Client: A phenylalanine sits on a loop at one end of this site, with two lysines on nearby strands. The target is the C-terminal domain-containing protein of a bacterial type II mannose-6-phosphate isomerase family: MIVNPNSRLSWQFHNRRKEIWRVYKNSVGIIRSMDNNQNEMEILNEGDIIKFQTEERHRLVGLSDIGVVAEIWIHTDFNNPSDEQDIVRLQDDYSRN

The starting antibody Fv, with each chain numbered sequentially, is: VH: EVQLVESGGGLVQPGGSLRLSCAASGFSILYEVMHWVRQAPGKGLEWVASIIPFLRFTSYADSVKGRFTISADTSKNTAYLQMNSLRAEDTAVYYCARSYDLAPAYWGQGTLVTVSS VL: DIQMTQSPSSLSASVGDRVTITCRASQSIRNDLAWYQQKPGKAPKLLIYSASKLLSGVPSRFSGSRSGTDFTLTISSLQPEDFATYYCQQYYTFVETFGQGTKVEIK

Here is the predicted structure of the unmutated complex.
Amino acid sequence: MIVNPNSRLSWQFHNRRKEIWRVYKNSVGIIRSMDNNQNEMEILNEGDIIKFQTEERHRLVGLSDIGVVAEIWIHTDFNNPSDEQDIVRLQDDYSRN
Amino acid sequence: EVQLVESGGGLVQPGGSLRLSCAASGFSILYEVMHWVRQAPGKGLEWVASIIPFLRFTSYADSVKGRFTISADTSKNTAYLQMNSLRAEDTAVYYCARSYDLAPAYWGQGTLVTVSS
Amino acid sequence: DIQMTQSPSSLSASVGDRVTITCRASQSIRNDLAWYQQKPGKAPKLLIYSASKLLSGVPSRFSGSRSGTDFTLTISSLQPEDFATYYCQQYYTFVETFGQGTKVEIK
């Protein structure tokens, strides 16, 4: 994932996966909550790693520099692994839904 | 068929080194969370280290930090545990495991490491 | 580090008995708890992940539950093949922790 300065990705969650993010370049902001309310932004620095639970709302936020974040998916339902249909977008600045 | 085969165990003197291998087949380790878990004779299970090759992320138990290094060679689909400065308390069967839901889920047969004078 | 306190350390039961084993986490781990069965000379087998989800092929007599930081493995009707040592394990953090184990012996 790449996030430009002063930009932000979707406010979203997943029902059938966890995600692990690691910051590869510069710093980024994140917003996270177990409910739909967007909490205060947290800052992650280069090399930081974070895990999002199933149903945990999350958003990647650009700071002063381009941020680069790698992610992996951790499936949580043995009989029904997560896929692209498991994205629940609550808000999107680019109208991607 | 998913398989994990550990190798490289043996007898080593205190202060010595060994490198364990975990050859994986039936899946790619690149996007997986891979674990090493050990069990001393007659004792319980102890998590040792984990790696996520794609993220270049490693994590270690306090008991092995600075002495053990987990690594992966994705071209050989193999994880490694480099064990340095070995002590008697490192004597154990060492298992590698593939995760599910981040838990060690699919285990190899184990390889015995004995650290003794 | 999160400590996992498992009890009892051992128990004896008869075939057909209902057996319960408990684990307590030193802090919240949500549902990131697994249960393992290990027989002598064998690698552990994952039974339950996410506190209560059975891995495919695990007999339905095994179940897991959570109440806050307290987790329970239940065997509803003990079978002769259930003689083993059972471990809980938290995987909520990147520094994972096992309980000390519970040996189940059949009378």

Consultant: All structures and binding effects here are computed, not measured, and may be mistaken. Each mutant is built on the baseline, the leading design so far, and compared with it.

Client: Heavy Asp101 forms a salt bridge with target Lys18. What does p.Asp101Arg do?

Consultant: Computed binding goes down sharply, and the antibody has no reliable placement. Arginine probably turns attraction to that lysine into repulsion.

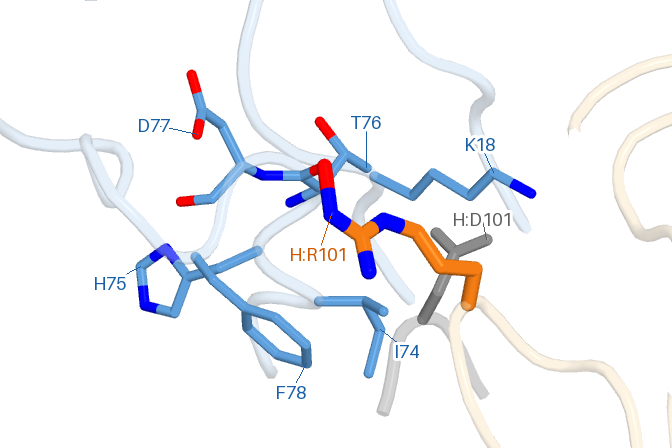
Heavy p.Asp101Arg near target Lys18 and Ile74, with the old side chain gray, the new one orange and target residues blue. Each close-up shows one of several predicted models, with close polar atoms joined by dashes; a bond that most other predictions lack is treated as absent in the text.

Client: What about heavy p.Leu102Glu with light p.Phe94Val? The leucine touches target Ile20, Lys51 and Ile74, and the phenylalanine touches Ile20 and Ile49.

Consultant: Together they bring computed binding down. Glu102 bridges to target Lys18 and Lys51 and keeps Ile74, while Val94 holds no lasting contact. Both leave Ile20, so the salt bridges may not repay the lost nonpolar packing.

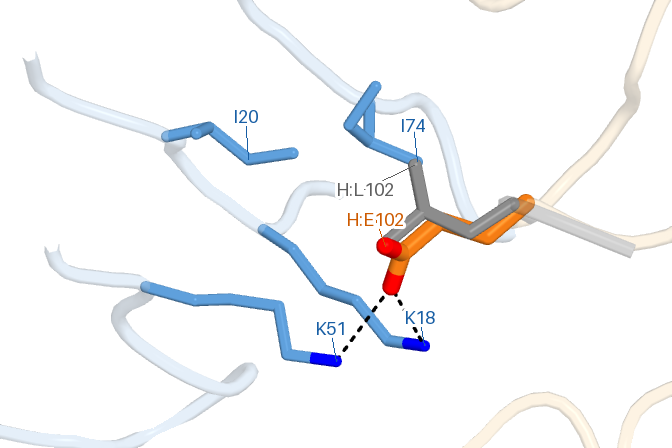
Heavy p.Leu102Glu with target Lys18, Ile20, Lys51 and Ile74.

Client: Heavy Leu55 lies against target Ile20, Ala70, Glu71 and Ile72, with a backbone hydrogen bond to Arg22. And p.Leu55Val?

Consultant: Computed binding goes down. Valine keeps the bond and touches Arg22 and Ile72, but seems unable to reach the rest. Light Phe94 also loses target Ile20.

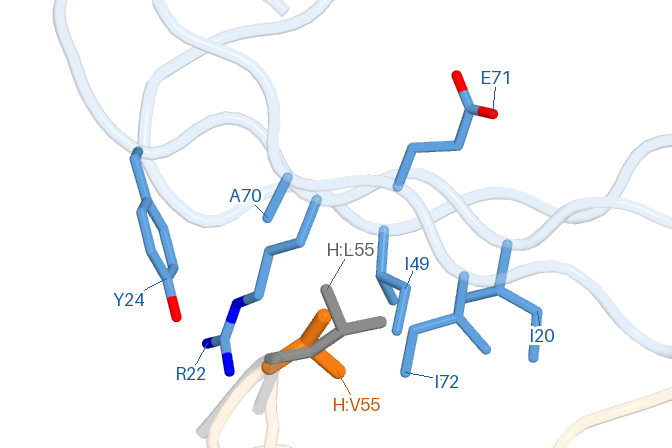
Heavy p.Leu55Val among target Ile20, Arg22, Ala70 and Ile72.

Client: Light Arg30 rests on target Met34 and Gln53. How does p.Arg30Met fare?

Consultant: Computed binding goes up, making this the baseline. Methionine touches the same pair, so contacts don't explain the gain. Shedding positive charge near a lysine-bearing surface may help.

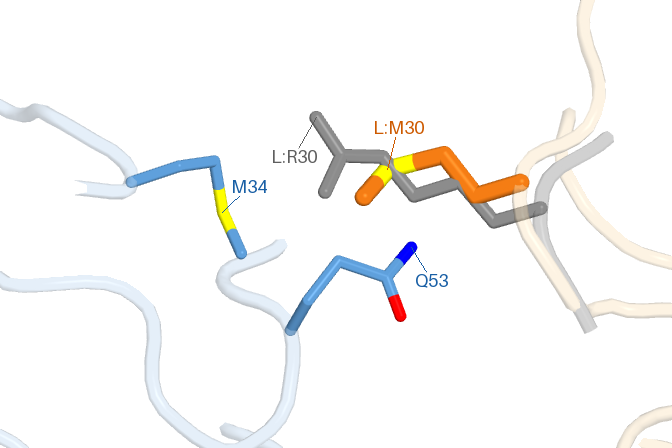
Light p.Arg30Met beside target Met34 and Gln53.

Client: Take heavy p.Phe54Leu, p.Tyr100Gly and p.Leu102Tyr together. Phe54 touches target Ile72 and bonds to Tyr24 through backbone, Tyr100 touches and hydrogen-bonds to Phe78, and Leu102 meets Ile20, Lys51 and Ile74.

Consultant: Computed binding goes far down, with no dependable arrangement of the complex. Losing the ring at 100 or crowding 102 could be responsible, but the edits can't be separated.

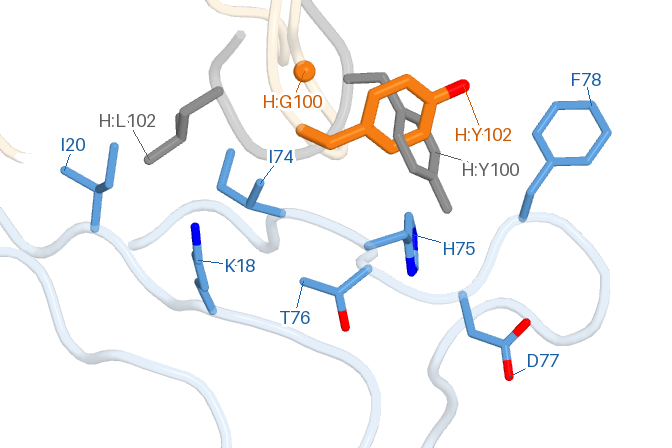
Heavy p.Leu102Tyr and p.Tyr100Gly, laid onto the earlier design's pose, near target Ile20, Ile74 and Phe78.

Client: Light Met30 sits against target Met34 and Gln53. What of p.Met30Leu?

Consultant: Computed binding holds level, so methionine stays. Leucine touches only Gln53, while heavy Phe57 picks up target Arg22. Either uncharged side chain seems to serve.

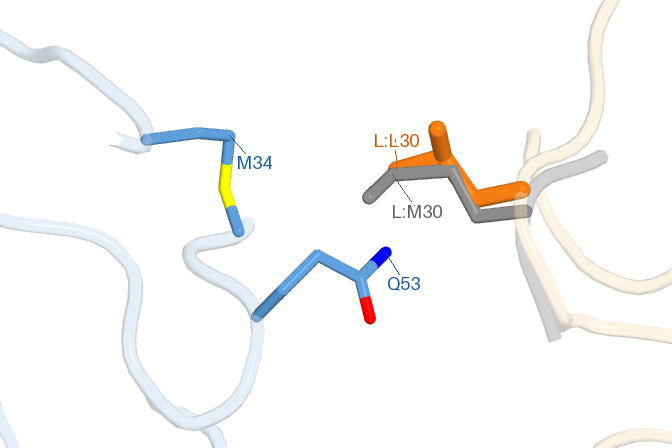
Light p.Met30Leu beside target Met34 and Gln53.

Client: Suppose heavy p.Leu55Ile joins light p.Phe94Tyr. Leu55 spans target Ile20, Arg22 and Ala70 through Ile72, and Phe94 covers Ile20 and Ile49.

Consultant: Down goes computed binding. Ile55 retains only Arg22 and Ile72, and Tyr94 just grazes Ile49 through Lys51. Heavy Tyr31 gains target Ile72, but heavy Ile52 loses its packing and light Tyr91 its bond to Lys51. Isoleucine branches near the backbone like valine, which may fit poorly, though either edit could contribute.

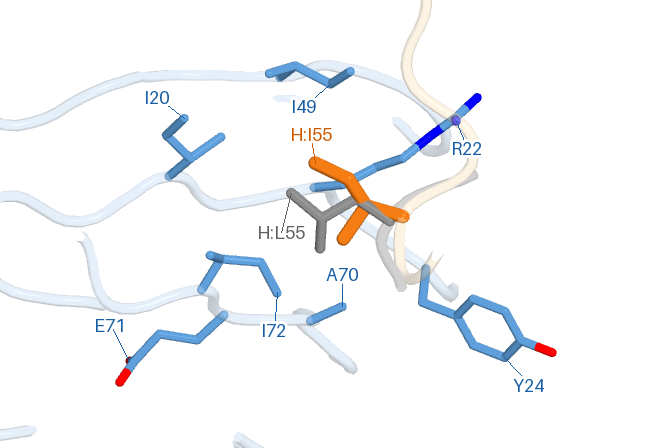
Heavy p.Leu55Ile among target Ile20, Arg22, Ala70 and Ile72.

Client: Light Lys53 only brushes target Thr76 in this baseline. Does p.Lys53Thr matter?

Consultant: Computed binding hardly moves, and lysine stays. Threonine makes no persistent contact, and heavy Asp101 loses a backbone bond to target Lys18. The Thr76 contact is probably marginal.

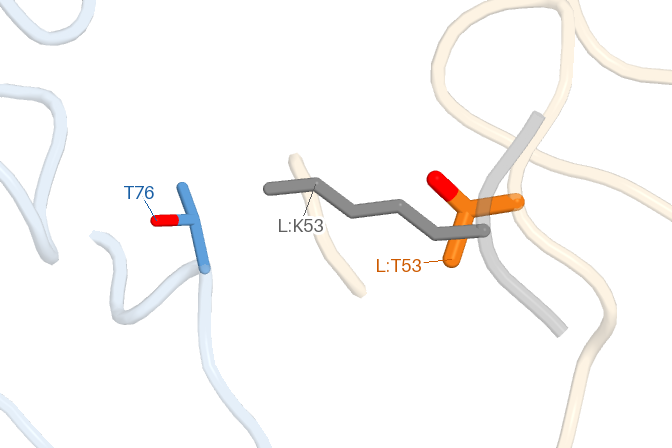
Light p.Lys53Thr near target Thr76.

Client: Heavy Tyr100 leans on target Phe78 and hydrogen-bonds to its backbone. What happens with p.Tyr100Phe?

Consultant: It sends computed binding up and is carried forward. Phe100 lies along target His75, Thr76, Asp77 and Phe78. Light Tyr49 now bonds to the Phe78 backbone and heavy Asp101 touches Thr76, although heavy Phe54 loses its bond to Tyr24. Without the hydroxyl, the ring may settle more snugly against the loop.

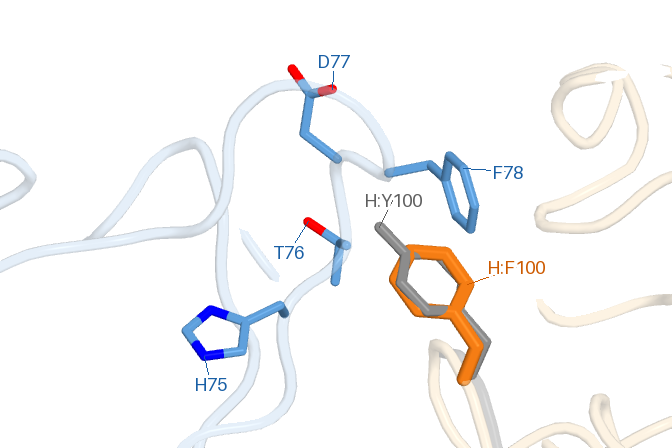
Heavy p.Tyr100Phe with target His75, Thr76, Asp77 and Phe78.

Client: And light p.Phe94Ser alone, replacing the ring against target Ile20 and Ile49?

Consultant: Computed binding is essentially unchanged, and the baseline stands. Serine has no regular partner; heavy Phe54 regains its bond to target Tyr24, and heavy Leu55 loses Glu71. The ring looks dispensable, which suggests the heavy edits drove the earlier paired losses.

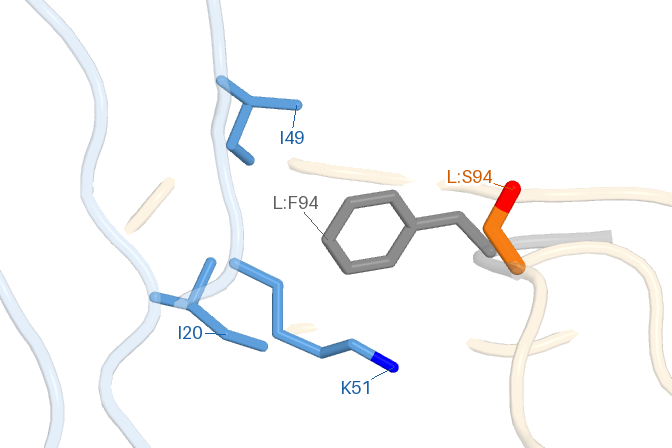
Light p.Phe94Ser near target Ile20, Ile49 and Lys51.

Client: Heavy Arg56 has a backbone bond to target Arg22, and touches and hydrogen-bonds to Tyr24. What about p.Arg56Asp?

Consultant: The charge reversal leaves computed binding steady and isn't kept. Only the Arg22 bond remains, so the backbone may matter more here than the side chain.

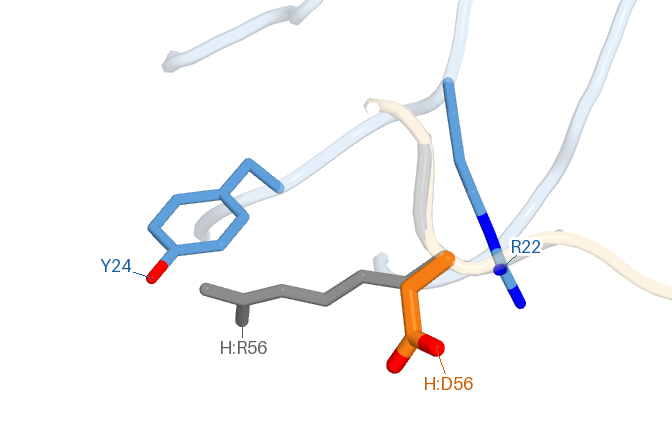
Heavy p.Arg56Asp beside target Arg22 and Tyr24.

Client: Consider heavy p.Phe54Tyr with light p.Ala51Gly and p.Glu96Tyr. Phe54 touches target Ile72, while neither light residue consistently meets the target.

Consultant: Computed binding goes up, and all three enter the baseline. Tyr54 keeps Ile72 and has the backbone bond to Tyr24, while heavy Asp101 loses a backbone bond to Lys18. Gly51 and Tyr96 stay clear of the target. The contacts single out no cause.

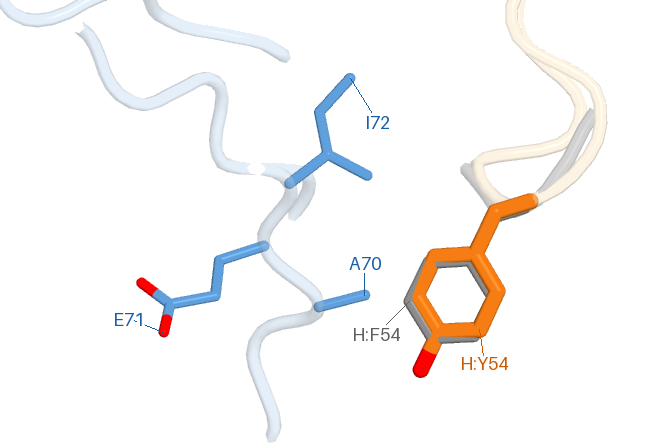
Heavy p.Phe54Tyr near target Ala70, Glu71 and Ile72.

Client: Heavy Tyr31 skims target Ile72, and light Tyr91 has a backbone bond to Lys51. How do heavy p.Tyr31Arg and light p.Tyr91Asn do together?

Consultant: With this pair computed binding goes up, so both are kept. Arg31 rests against Ile72, and Asn91 preserves the bond. Arginine's long stem may add packing, but neither edit is isolated.

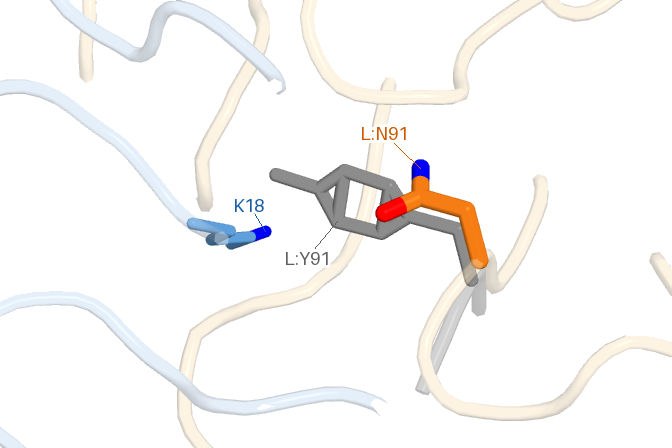
Light p.Tyr91Asn near target Lys18.

Client: Heavy Leu55 still spans target Ile20, Arg22 and Ala70 through Ile72. What does p.Leu55Pro give?

Consultant: Computed binding goes down. Proline touches Arg22, Ala70 and Ile72 but loses the backbone bond to Arg22, and heavy Tyr54 lets go of target Tyr24 and Ile72. Its rigid ring, lacking an amide hydrogen, probably disturbs the binder's loop.

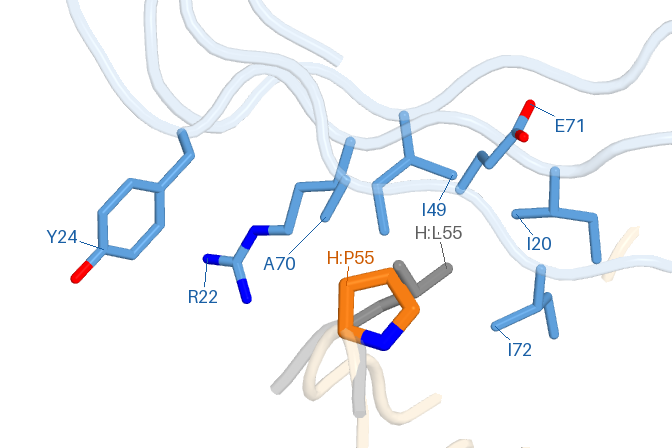
Heavy p.Leu55Pro among target Arg22, Tyr24, Ala70 and Ile72.

Client: Heavy Tyr106 makes glancing contact with target Phe78. And p.Tyr106Gln?

Consultant: There is no real shift in computed binding, and tyrosine stays. Glutamine gives up the contact, which is presumably too peripheral to count.

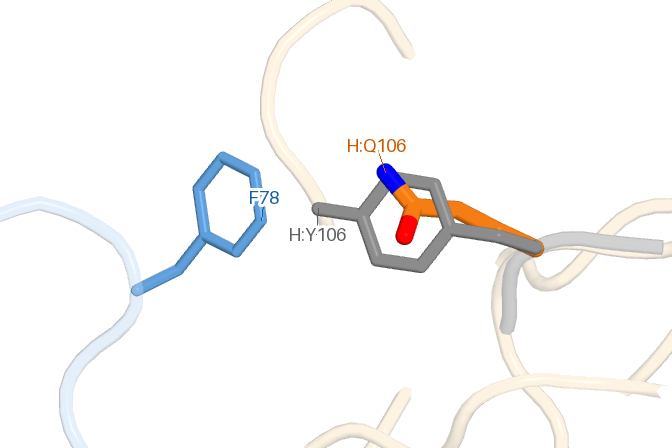
Heavy p.Tyr106Gln near target Phe78.

Client: Heavy Tyr54 touches target Ile72 and has a backbone bond to Tyr24. What if p.Tyr54Phe reverts it?

Consultant: Computed binding stays put, as does the baseline. Both contacts survive, so the hydroxyl seems unnecessary. The earlier gain may owe more to the accompanying light edits.

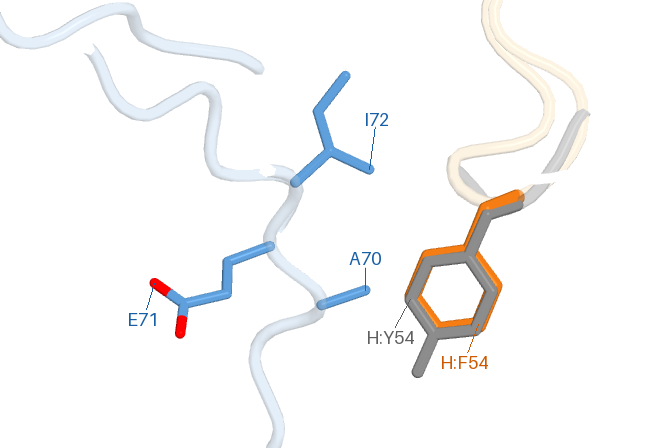
Heavy p.Tyr54Phe near target Ala70, Glu71 and Ile72.

Client: Light Asn91 bonds to target Lys51 through backbone. How about p.Asn91Gln?

Consultant: This mutant matches the baseline in computed binding and isn't adopted. The bond persists, as it does with tyrosine, probably because it doesn't depend on the side chain.

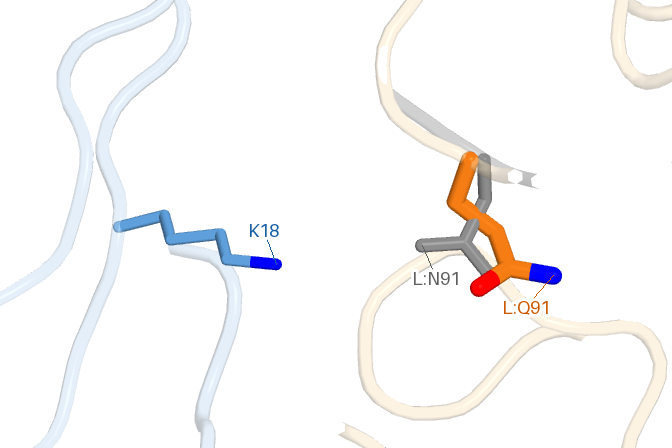
Light p.Asn91Gln near target Lys18.

Client: Which design leads overall?

Consultant: The one with heavy p.Tyr31Arg, p.Phe54Tyr and p.Tyr100Phe, plus light p.Arg30Met, p.Ala51Gly, p.Tyr91Asn and p.Glu96Tyr. Its computed binding is far above the start, with a confidently modelled interface. Its sequence is: VH: EVQLVESGGGLVQPGGSLRLSCAASGFSILREVMHWVRQAPGKGLEWVASIIPYLRFTSYADSVKGRFTISADTSKNTAYLQMNSLRAEDTAVYYCARSFDLAPAYWGQGTLVTVSS VL: DIQMTQSPSSLSASVGDRVTITCRASQSIMNDLAWYQQKPGKAPKLLIYSGSKLLSGVPSRFSGSRSGTDFTLTISSLQPEDFATYYCQQNYTFVYTFGQGTKVEIK

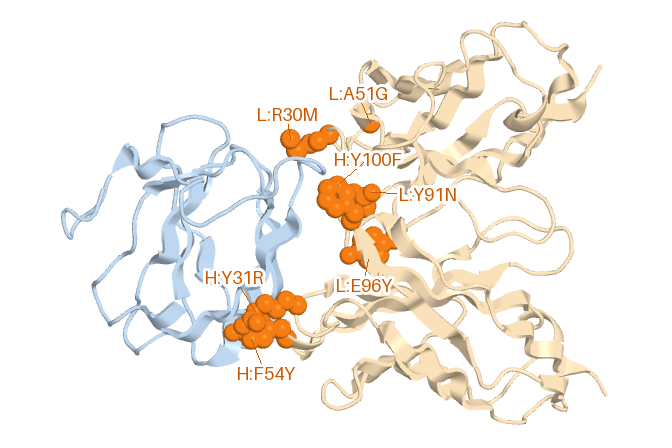
The whole final complex, target pale blue and binder pale orange, with side chains that differ from the start as orange spheres.

Client: So what does this target want?

Consultant: The predictions favor leucine at heavy 55, reaching across target Ile20 and Ala70 through Ile72, and phenylalanine at heavy 100, along the loop ending at Phe78. They favor an acid at heavy 101 facing Lys18, while light Asp32, never varied, pairs with Lys18 and Lys51. Light 30 prefers an uncharged methionine or leucine, either aromatic ring serves at heavy 54, and heavy 102 seems best left as leucine. Light 53, 91 and 94 and heavy 56 and 106 tolerate the single edits tried.

The predictions argue against arginine at heavy 101, and against valine, proline and probably isoleucine at heavy 55. Less certainly, they disfavor trading nonpolar packing at heavy 102 for charge, or removing the ring at heavy 100.